# Reading an antibody interface on a methionine–tRNA ligase

The surface in question was mostly loop, with one residue of a helix and a few of strands at its margins. It offered a prominent arginine and a lysine, several acidic side chains, and some greasy or aromatic spots between them. The target was methionine–tRNA ligase from Candidatus Roizmanbacteria, possibly just one domain of it, and the binder was an antibody Fv. Poses and binding effects alike came out of computer models, so each one reported here is a prediction, not a measurement.

Target sequence: MDKNTIGFKDFEKLDLRIGEVKDATPVEGSRKLMMLTVDFGTYREPATILAGILEIYNKEDVVGKKFIFVANLEPKEMAGALSNGMMLAADVENEPFLLEVPQKLANGSQVC

Starting antibody, heavy and light chains: VH: QVQLQESGPGLVAPSQSLSITCTVSGFSLTNYVMNWVRQPPGKGLEWLGMIGVKGYTAYNSALKSRLSISKDNSKSQVFLKMNSLHTDDTARYYCARTRRDSLDYWGQGTTVTVSS VL: DIVLTQSPASLSASVGETVTITCRASGNVGKLLAWYQQKQGKSPQLLVYYASNLADGVPSRFSGSGSGTQYSLKINSLQPDDFGSYYCQHSKGEITFGGGTKLEIK

Predicted starting complex, target first:
């Protein structure tokens, strides 16, 4: 799954935003999926985003904290729920490591 | 050195409950996902469920109404409980550790026979 | 749920031969596939993770390959110690094992 070189115009298609996790609940029956309610301030309405972090992290690890999200992905059905974005995390041997950002950053701030 | 060892009842009557303990050493349960897997005599392996680093559990969907997994990090123990036993639950029961989305260390297993 | 179908169910081979065991998934498992060896009366032991990576201490005569829905375990220069059962396993969603392949030495 090697990725090809892209131009800057391809990178500009991504809407990367600071989001605050307001709630987090396991997706029923899923081994890995946590359903996040993500606040983007005045930039857009809150979004439901699924993240495969449940084996390692719980609600207390994410609620009230801020992360970087891809805010403009097509909705994707996962385990019977829709995800309206993606949380960025470091992927080491398919194990996620959360990348928490400073609390002083405003929700909805652009990342580039 | 990583070690896992299961301890269970051996013989159990139908309709009763099964309780098995997995005792681990050489690593901390606060850092690893743990799994239960069983193998009926002469048959293949069946995943039963897991318990995550922070205690989240997920189960084989065909069996989840009868299963409960818990752990005690301070005692380095993982527990499996299965209710409403049938003779078909006769199997060798293993605990196993997750690494790299695979089960890298297994216990020796404990045999449970469900018979009247 | 993604079902794994192993073939063959059993296999006889001589020492020194090369054998291949296959594992077909009913859906794409994205190389989240492992192989285990289980000798008679013993616990399973991990051979391969992520389709093609050898676990620590596994001889290089073992190799895994595949992607998507089709995976294989190859054993070059079969040794007497290699007989037993082999299982594939995926971790896409619920963890699921293949039905196993029994390898017997002729």
């Amino acid at each position: 799954m090697d990725k090809n070189t892209i131009g800057f115009k391809d990178f500009e298609k991504l809407d990367l935003r600071i989001g605050e996790v307001k709630d987090a609940t396991p997706v029923e029956g899923s081994r890995k999926l946590m359903m996040l309610t993500v606040d983007f301030g005045t930039y857009r309405e809150p979004a439901t985003i699924l993240a495969g972090i449940l084996e390692i992290y719980n609600k207390e690890d994410v609620v009230g904290k801020k992360f970087i999200f891809v805010a403009n992905l097509e909705p994707k059905e996962m385990a019977g729920a829709l995800s309206n974005g993606m949380m960025l995390a470091a992927d080491v041997e398919n194990e996620p490591f959360l990348l928490e950002v400073p609390q002083k950053l405003a929700n909805g701030s652009q990342v580039c | 050195q990583v070690q896992l060892q299961e301890s269970g009842p051996g013989l159990v009557a139908p309709s009763q409950s099964l309780s098995i303990t997995c005792t681990v050493s050489g690593f901390s349960l606060t850092n690893y996902v743990m799994n239960w897997v069983r193998q009926p005599p002469g048959k293949g392996l069946e995943w039963l469920g897991m318990i995550g680093v922070k205690g989240y559990t997920a189960y084989n969907s065909a069996l989840k109404s009868r299963l409960s997994i818990s752990k005690d990090n301070s005692k380095s123990q993982v527990f499996l409980k299965m209710n409403s036993l049938h003779t078909d639950d006769t199997a060798r029961y293993y605990c196993a550790r997750t690494r790299r989305d695979s089960l890298d260390y297994w216990g020796q297993g404990t045999t449970v026979t469900v018979s009247s | 749920d993604i079902v794994l179908t192993q073939s063959p169910a059993s296999l006889s081979a001589s020492v020194g031969e090369t054998v291949t065991i296959t594992c077909r998934a009913s859906g794409n498992v994205g190389k989240l596939l492992a192989w285990y060896q289980q000798k008679q009366g013993k616990s399973p032991q991990l051979l391969v993770y992520y389709a093609s990576n050898l676990a620590d201490g596994v001889p290089s005569r073992f190799s895994g390959s595949g992607s998507g829905t089709q995976y294989s375990l190859k054993i070059n220069s079969l040794q007497p110690d290699d007989f037993g059962s082999y299982y594939c396993q995926h971790s896409k969603g619920e963890i699921t094992f293949g039905g196993g392949t029994k390898l017997e030495i002729k």

Residues were numbered sequentially along each chain. The starting antibody was the first reference, and a variant replaced it only if the calculation ranked it higher.

## Trial 1: heavy-chain Val53Trp

The change was heavy-chain Val53Trp, in CDR-H2, and computed binding went up. Val53 had shared a backbone-to-backbone hydrogen bond with the target's Glu55 and rested against Ile56. Trp53 kept both and also reached Glu55's side and Phe97. A larger aromatic surface probably suited this partly greasy spot, even though neighboring heavy-chain Lys54 lost its contact with Tyr57. Trp53 entered the reference.

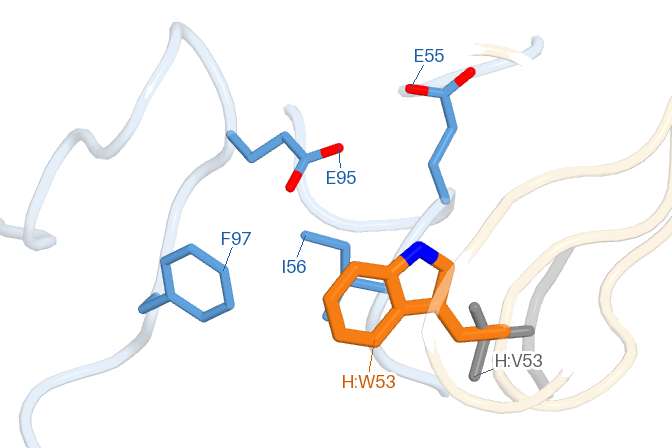
Heavy-chain Val53Trp, with the old side chain gray, the new one orange, and target residues Glu55, Ile56, Glu95 and Phe97 blue. In every panel, a dashed line is a polar contact in that particular model; the discussion ignores those that don't recur across predictions.

## Trial 2: heavy-chain Gly52Ile, Tyr56Phe and Arg99Gln; light-chain Leu32Phe

These four changes, made together, were strongly disfavored by the calculation, and the reference stood. In it, heavy-chain Tyr56 lay against the target's Pro26, Arg31 and Leu54, and its side chain hydrogen-bonded to the backbone of Ser30. Heavy-chain Arg99 formed a salt bridge with Glu93, while heavy-chain Gly52 and light-chain Leu32 made only marginal contact. The variant had no reliable modeled placement. Losing Tyr56's hydroxyl and Arg99's charge may have contributed, but the set cannot be separated.

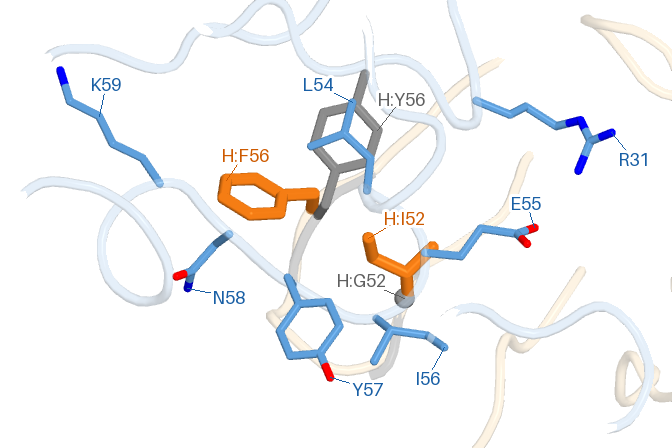
Heavy-chain Tyr56Phe and Gly52Ile laid onto the earlier pose, near target residues Arg31, Leu54, Glu55 and Ile56.

## Trial 3: heavy-chain Trp53Tyr and Thr98Phe; light-chain Gly30Asp and Ile95Gly

With this set, computed binding went down sharply, so Trp53 stayed. Trp53 had been covering the target's Glu55, Ile56 and Phe97, and light-chain Ile95 had been resting on Arg31. Heavy-chain Thr98 and light-chain Gly30 had no steady target contact. The model could not place the variant with confidence. Tyrosine is smaller than tryptophan and glycine has no side chain to cover Arg31, so lost contact area is a plausible factor, though not an isolated one.

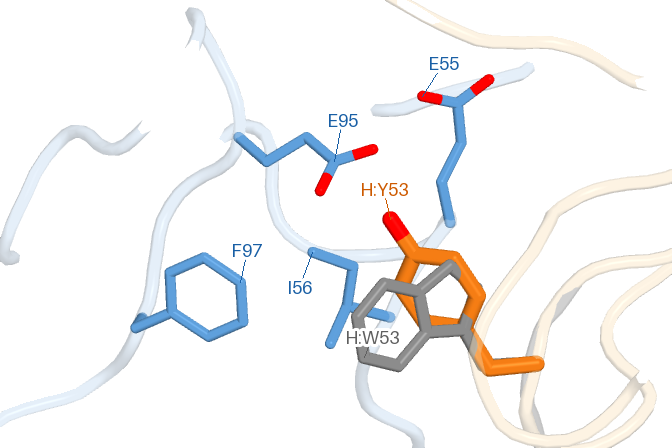
Heavy-chain Trp53Tyr laid onto the earlier pose, with target residues Glu55, Ile56, Glu95 and Phe97.

## Trial 4: heavy-chain Lys54Arg; light-chain Tyr50Phe, Ser91Gly and Gly93Tyr

The calculation disfavored this combination by a wide margin, and nothing was carried forward. Heavy-chain Lys54 had paired with the target's Asp61 in a salt bridge and leaned on Asn58. Light-chain Ser91 and Gly93 each gave Arg31 a hydrogen bond through their own backbone, and light-chain Tyr50 touched Glu93 and Asn94 lightly. No dependable pose emerged. Arginine keeps lysine's positive charge, so charge loss at position 54 cannot be the explanation; the contacts do not say which change did the harm.

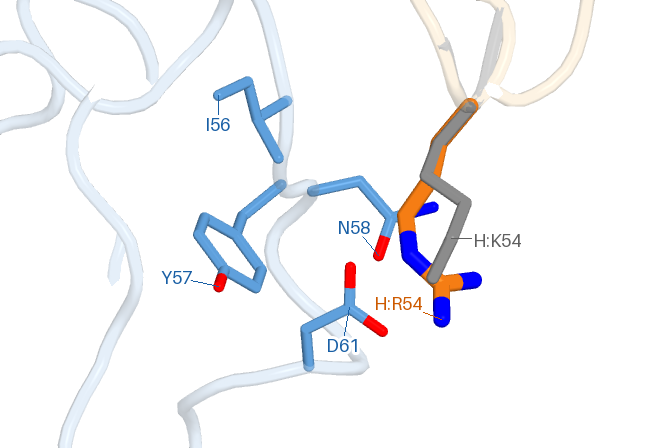
Heavy-chain Lys54Arg laid onto the earlier pose, beside target residues Ile56, Tyr57, Asn58 and Asp61.

## Trial 5: heavy-chain Ala58Phe and Arg100Lys; light-chain Gly93Gln

Together these three changes were favored by the calculation, and all became part of the reference. In CDR-H2, Ala58 had met only the target's Arg31; Phe58 spread over Gly29, Ser30 and Arg31. Heavy-chain Lys100 still lay against Glu93 but no longer formed Arg100's salt bridge. Light-chain Gln93 kept the backbone hydrogen bond to Arg31 and added one from its side chain to the backbone of Gly29. Some contacts vanished elsewhere, including heavy-chain Asp101's hydrogen bond to Asn94. The broader contact at 58 and the new polar one at 93 likely helped, in unknown shares.

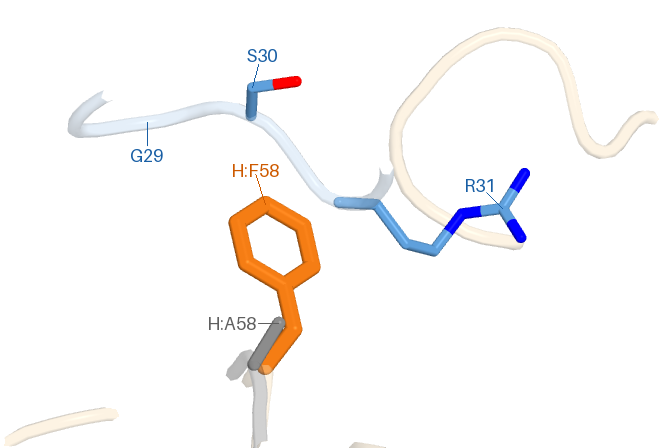
Heavy-chain Ala58Phe with target residues Gly29, Ser30 and Arg31.

## Trial 6: heavy-chain Phe58Gly

This lone change took the phenylalanine away, and computed binding fell steeply. Phe58 had covered the target's Gly29, Ser30 and Arg31; Gly58 held no steady contact with any of them. Heavy-chain Trp47 regained Arg31 and Asp101 regained its hydrogen bond to Asn94, yet the ranking did not recover. Because nothing else was altered, the drop belongs to position 58, and the missing side-chain surface is the likely reason. Phe58 remained.

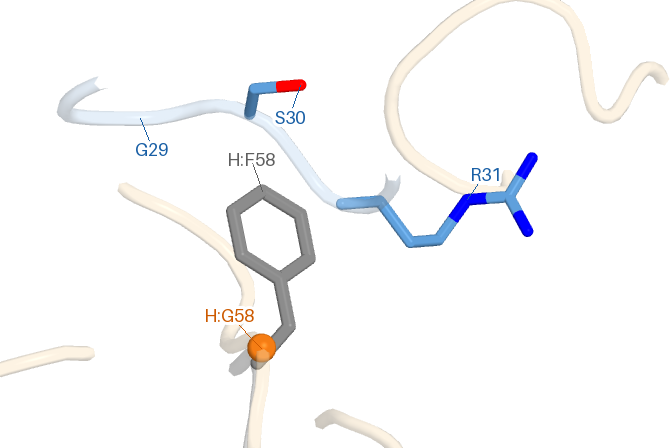
Heavy-chain Phe58Gly with target residues Gly29, Ser30 and Arg31.

## Trial 7: heavy-chain Val33Ile, Lys54Pro and Tyr56Asp

The calculation came down heavily against this trio, leaving the reference unchanged. Val33, in CDR-H1, had rested on the target's Glu55. Lys54 had bridged to Asp61 and touched Tyr57 and Asn58, while Tyr56 had covered Pro26, Arg31 and Leu54 and hydrogen-bonded to Ser30's backbone. The new arrangement could not be modeled reliably. Proline cannot supply the positive charge that Asp61 had been paired with, a probable part of the loss.

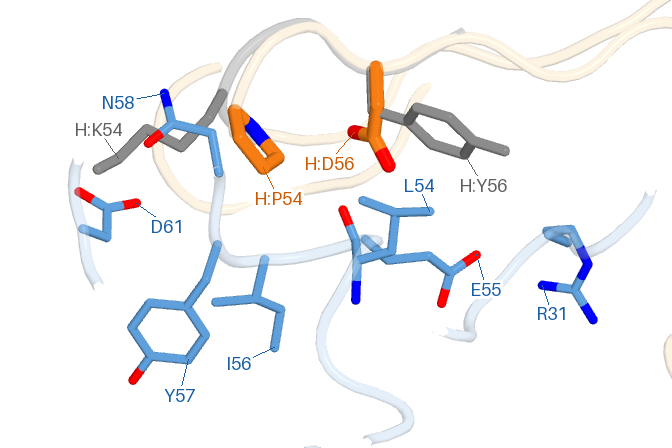
Heavy-chain Tyr56Asp and Lys54Pro laid onto the earlier pose, around target residues Arg31, Leu54, Tyr57, Asn58 and Asp61.

## Trial 8: heavy-chain Lys54Arg, Lys100Gln and Asp101Glu; light-chain Gln93Pro

Computed binding dropped a long way with this group, and the reference held. Lys54 had its salt bridge to the target's Asp61, Lys100 lay along Glu93, and Asp101 paired with Lys32 despite sitting near the like-charged Glu55. Light-chain Gln93 had tied into Gly29 and Arg31. The variant's pose was not trustworthy. Two of the changes kept their charge, but proline lacks glutamine's polar side chain, so the link to Gly29 was probably forfeited.

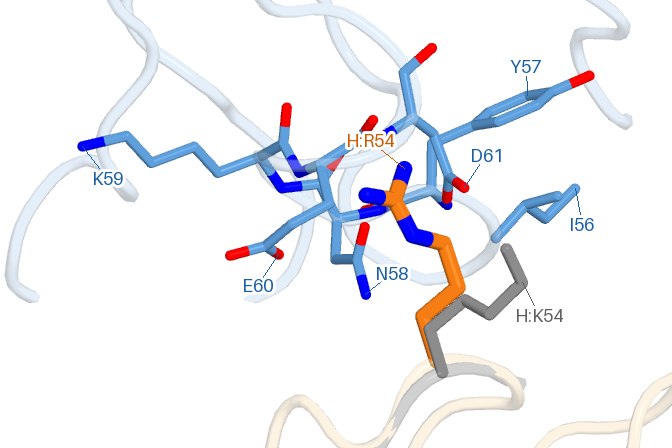
Heavy-chain Lys54Arg laid onto the earlier pose, with target residues Tyr57, Asn58, Glu60 and Asp61.

## Trial 9: heavy-chain Phe58Lys

Tested alone, this change was strongly disfavored by the calculation. Phe58 had been spread across the target's Gly29, Ser30 and Arg31, and the lysine version had no settled modeled position. A positive charge placed near Arg31 would be expected to meet repulsion, which fits the result. Phe58 was retained.

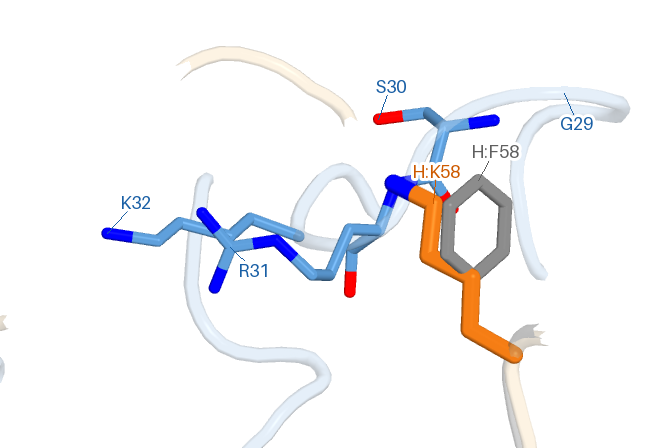
Heavy-chain Phe58Lys laid onto the earlier pose, with target residues Gly29, Ser30, Arg31 and Lys32.

## Trial 10: heavy-chain Lys54Leu and Tyr56Pro; light-chain Tyr50Val and Gln93Asn

These four changes sent computed binding far down, and none was kept. They touched Lys54's salt bridge to the target's Asp61, Tyr56's contacts with Pro26, Arg31, Leu54 and Ser30, light-chain Tyr50's contact with Asn94, and light-chain Gln93's hydrogen bonds to Gly29 and Arg31. The model offered no firm replacement. Leucine is uncharged and could not answer Asp61, a likely cost, though only one of several candidates.

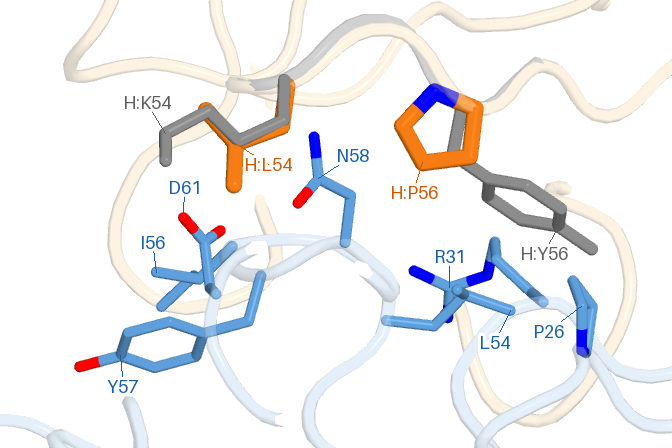
Heavy-chain Lys54Leu and Tyr56Pro laid onto the earlier pose, near target residues Pro26, Arg31, Leu54, Asn58 and Asp61.

## Trial 11: heavy-chain Tyr32His and Arg99Lys; light-chain Tyr50Gly and Lys92Leu

As a set, these changes were favored by the calculation, and all four joined the reference. Heavy-chain Lys99 preserved Arg99's salt bridge to the target's Glu93, as its matching charge would allow. Position 32 had no steady contact before or after, light-chain Gly50 gave up Tyr50's contact with Asn94, and light-chain Leu92 grazed Arg31 just as Lys92 had. Heavy-chain Asp101 recovered its hydrogen bond to Asn94. These modest shifts do not clearly account for the gain.

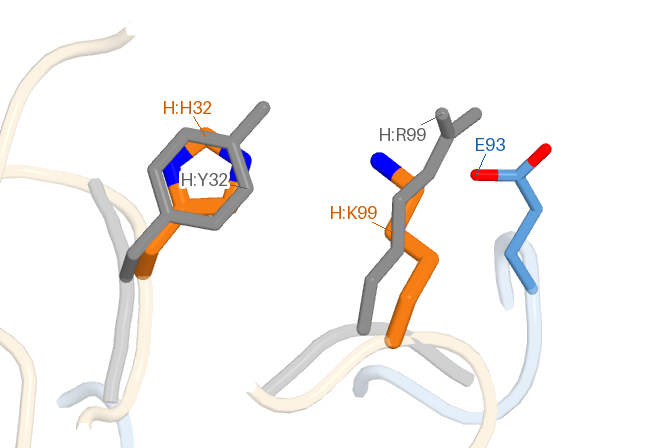
Heavy-chain Arg99Lys and Tyr32His, with target residue Glu93.

## Trial 12: heavy-chain Thr98Phe and Asp101Ser; light-chain Ile95Gly

This trio was disfavored by a large margin, and the reference stayed put. Asp101 had joined the target's Lys32 in a salt bridge and hydrogen-bonded to Asn94; Ser101 only brushed Asn94. Phe98 gained slight contact with Arg31 and Glu55, and light-chain position 95 stayed marginal. Heavy-chain Met50, heavy-chain Lys99 and light-chain Ser91 also lost their contacts with Arg31, Glu93 and Arg31 respectively. Serine's lack of charge explains the missing bridge to Lys32, but not necessarily the whole fall.

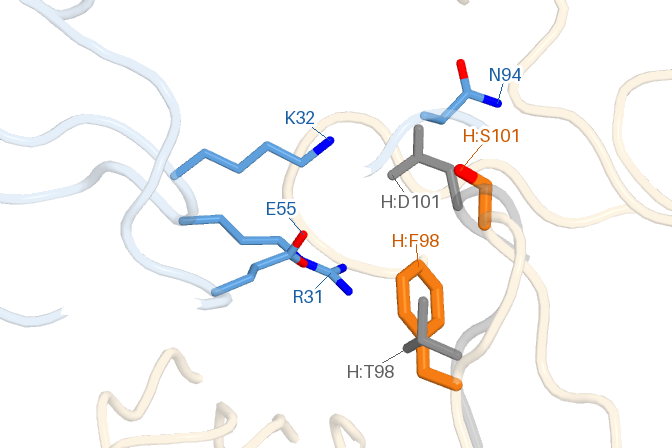
Heavy-chain Asp101Ser and Thr98Phe, with target residues Arg31, Lys32, Glu55 and Asn94.

## Trial 13: heavy-chain Val33Trp and Tyr56Lys; light-chain Ser91Gly

Computed binding went down severely here, so the three original residues remained. Val33 had met the target's Glu55, Tyr56 had covered Pro26, Arg31 and Leu54 while bonding to Ser30's backbone, and light-chain Ser91 had held Arg31 through its backbone. The variant could not be placed convincingly. Lysine at 56 would bring positive charge toward Arg31, a plausible penalty within an inseparable set.

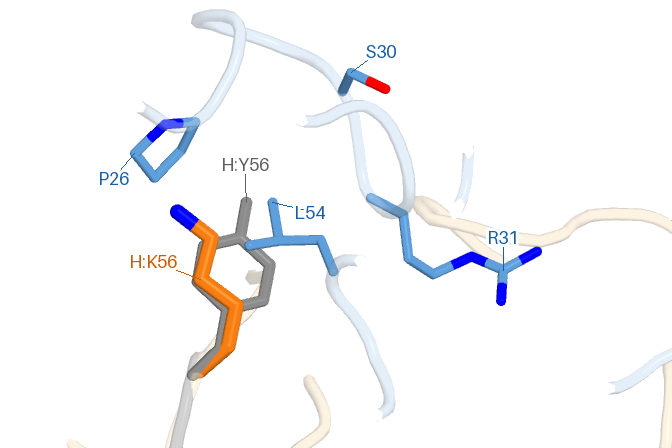
Heavy-chain Tyr56Lys laid onto the earlier pose, with target residues Pro26, Ser30, Arg31 and Leu54.

## Trial 14: heavy-chain Asp101Gly; light-chain Ser91Gly, Leu92Ser and Ile95Gln

The calculation strongly disfavored this foursome, and the reference was untouched. Asp101 had contributed its salt bridge to the target's Lys32 and its hydrogen bond to Asn94. Light-chain Ser91 had supplied a backbone hydrogen bond to Arg31, with Leu92 and Ile95 lightly touching the same residue. No solid pose was found. Glycine carries no acid to pair with Lys32, which probably mattered.

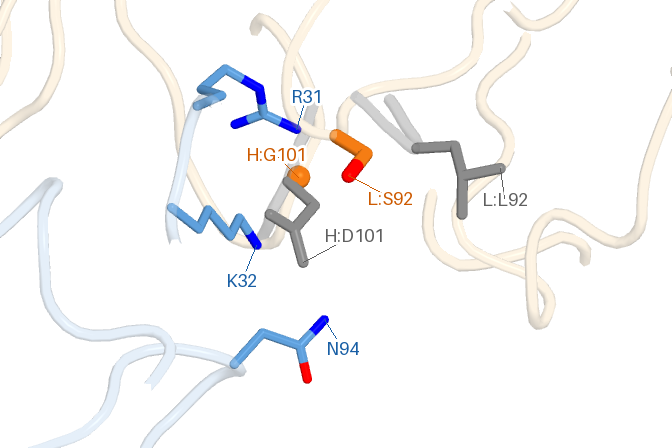
Heavy-chain Asp101Gly and light-chain Leu92Ser laid onto the earlier pose, with target residues Arg31, Lys32 and Asn94.

## Trial 15: heavy-chain Gly52Ala, Tyr56Lys and Asp101Tyr; light-chain Ser91Arg

A steep decline in computed binding followed from this combination, and it was set aside. It altered Gly52's faint contact with the target's Glu55, Tyr56's broad contact around Arg31, Asp101's bridge to Lys32, and light-chain Ser91's backbone hydrogen bond to Arg31. The modeled placement was unreliable. Two new positive side chains near Arg31, with an acid removed near Lys32, made an unfavorable charge balance likely.

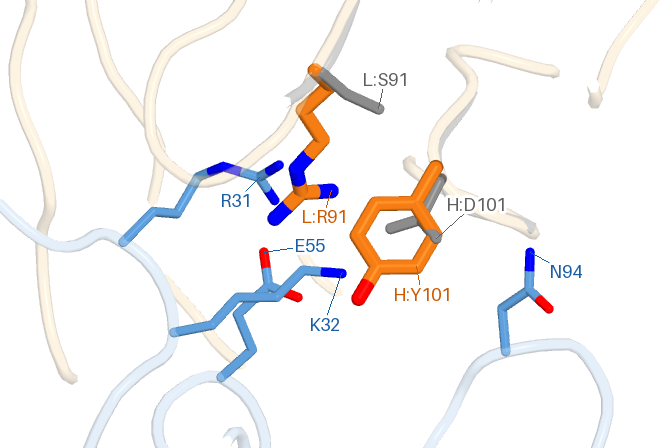
Heavy-chain Asp101Tyr and light-chain Ser91Arg laid onto the earlier pose, with target residues Arg31, Lys32, Glu55 and Asn94.

## Trial 16: heavy-chain Gly52Lys and Phe58Trp; light-chain Ile95Tyr

This set, too, was disfavored by far, and Phe58 kept its place. Phe58 had covered the target's Gly29, Ser30 and Arg31, while Gly52 and light-chain Ile95 made slight contact with Glu55 and Arg31. The model gave no placement to rely on. Tryptophan is aromatic like phenylalanine, so lost aromaticity cannot be blamed; greater bulk at all three positions may have been hard to fit.

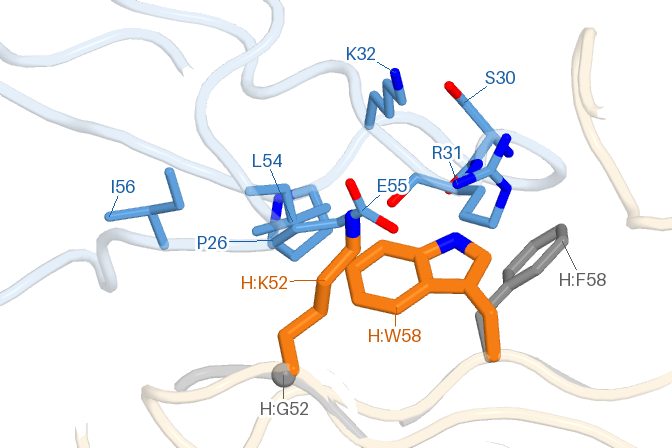
Heavy-chain Phe58Trp and Gly52Lys laid onto the earlier pose, with target residues Ser30, Arg31, Leu54 and Glu55.

## Trial 17: heavy-chain Phe58Arg

This single change was heavily disfavored by the calculation, and the reference kept Phe58. The phenylalanine's contacts with the target's Gly29, Ser30 and Arg31 had no dependable counterpart in the arginine model. As with lysine, like charge near Arg31 is a reasonable explanation.

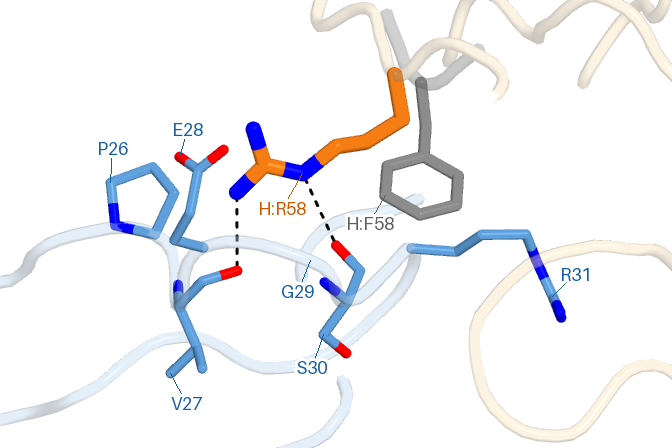
Heavy-chain Phe58Arg with target residues Pro26, Glu28, Gly29, Ser30 and Arg31.

## What this target wants from a binder

The best design overall was the reference formed in trial 11, carrying the changes of trials 1, 5 and 11. The calculation ranked it far above the starting antibody.

Final antibody, heavy and light chains: VH: QVQLQESGPGLVAPSQSLSITCTVSGFSLTNHVMNWVRQPPGKGLEWLGMIGWKGYTFYNSALKSRLSISKDNSKSQVFLKMNSLHTDDTARYYCARTKKDSLDYWGQGTTVTVSS VL: DIVLTQSPASLSASVGETVTITCRASGNVGKLLAWYQQKQGKSPQLLVYGASNLADGVPSRFSGSGSGTQYSLKINSLQPDDFGSYYCQHSLQEITFGGGTKLEIK

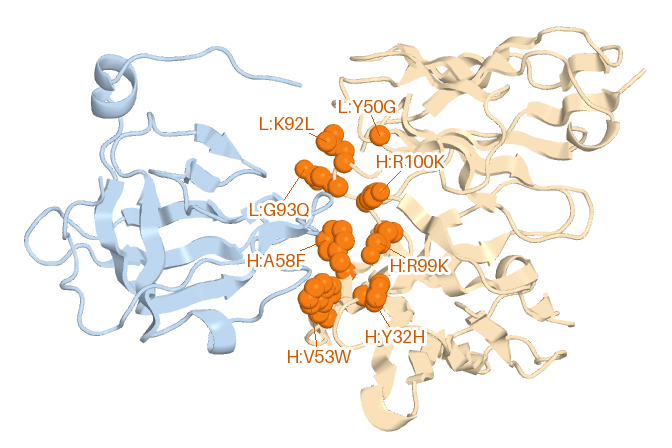
The whole final complex, target pale blue and binder pale orange, with side chains that differ from the start as orange spheres.

The clearest lessons sit in CDR-H2 of the heavy chain. At position 53, the predictions favor a large aromatic: tryptophan, tested alone, beat valine beside the target's Ile56 and Phe97. At position 58, they favor phenylalanine over Gly29, Ser30 and Arg31. Glycine, lysine and arginine each failed there alone, so both bare backbone and added positive charge look worth avoiding; tryptophan was tried only in company.

Other positions carry more doubt, because their changes were always grouped. The predictions favor keeping Lys54 opposite Asp61, and even arginine appeared only in losing sets. They likewise favor Tyr56, which combines broad contact with a side-chain hydrogen bond to Ser30's backbone, and an aspartate at 101 to pair with Lys32. Near Glu93, positive side chains at heavy-chain 99 and 100 fit the charge, and lysine was accepted at both.

On the light chain, Ser91 and Gln93 hold Arg31 through their backbones, and every replacement of either came in a losing set. In short, the predictions favor aromatic cover around Arg31 and Phe97, positive charge facing Asp61 and Glu93, and negative charge facing Lys32, with no extra positive charge crowded against Arg31.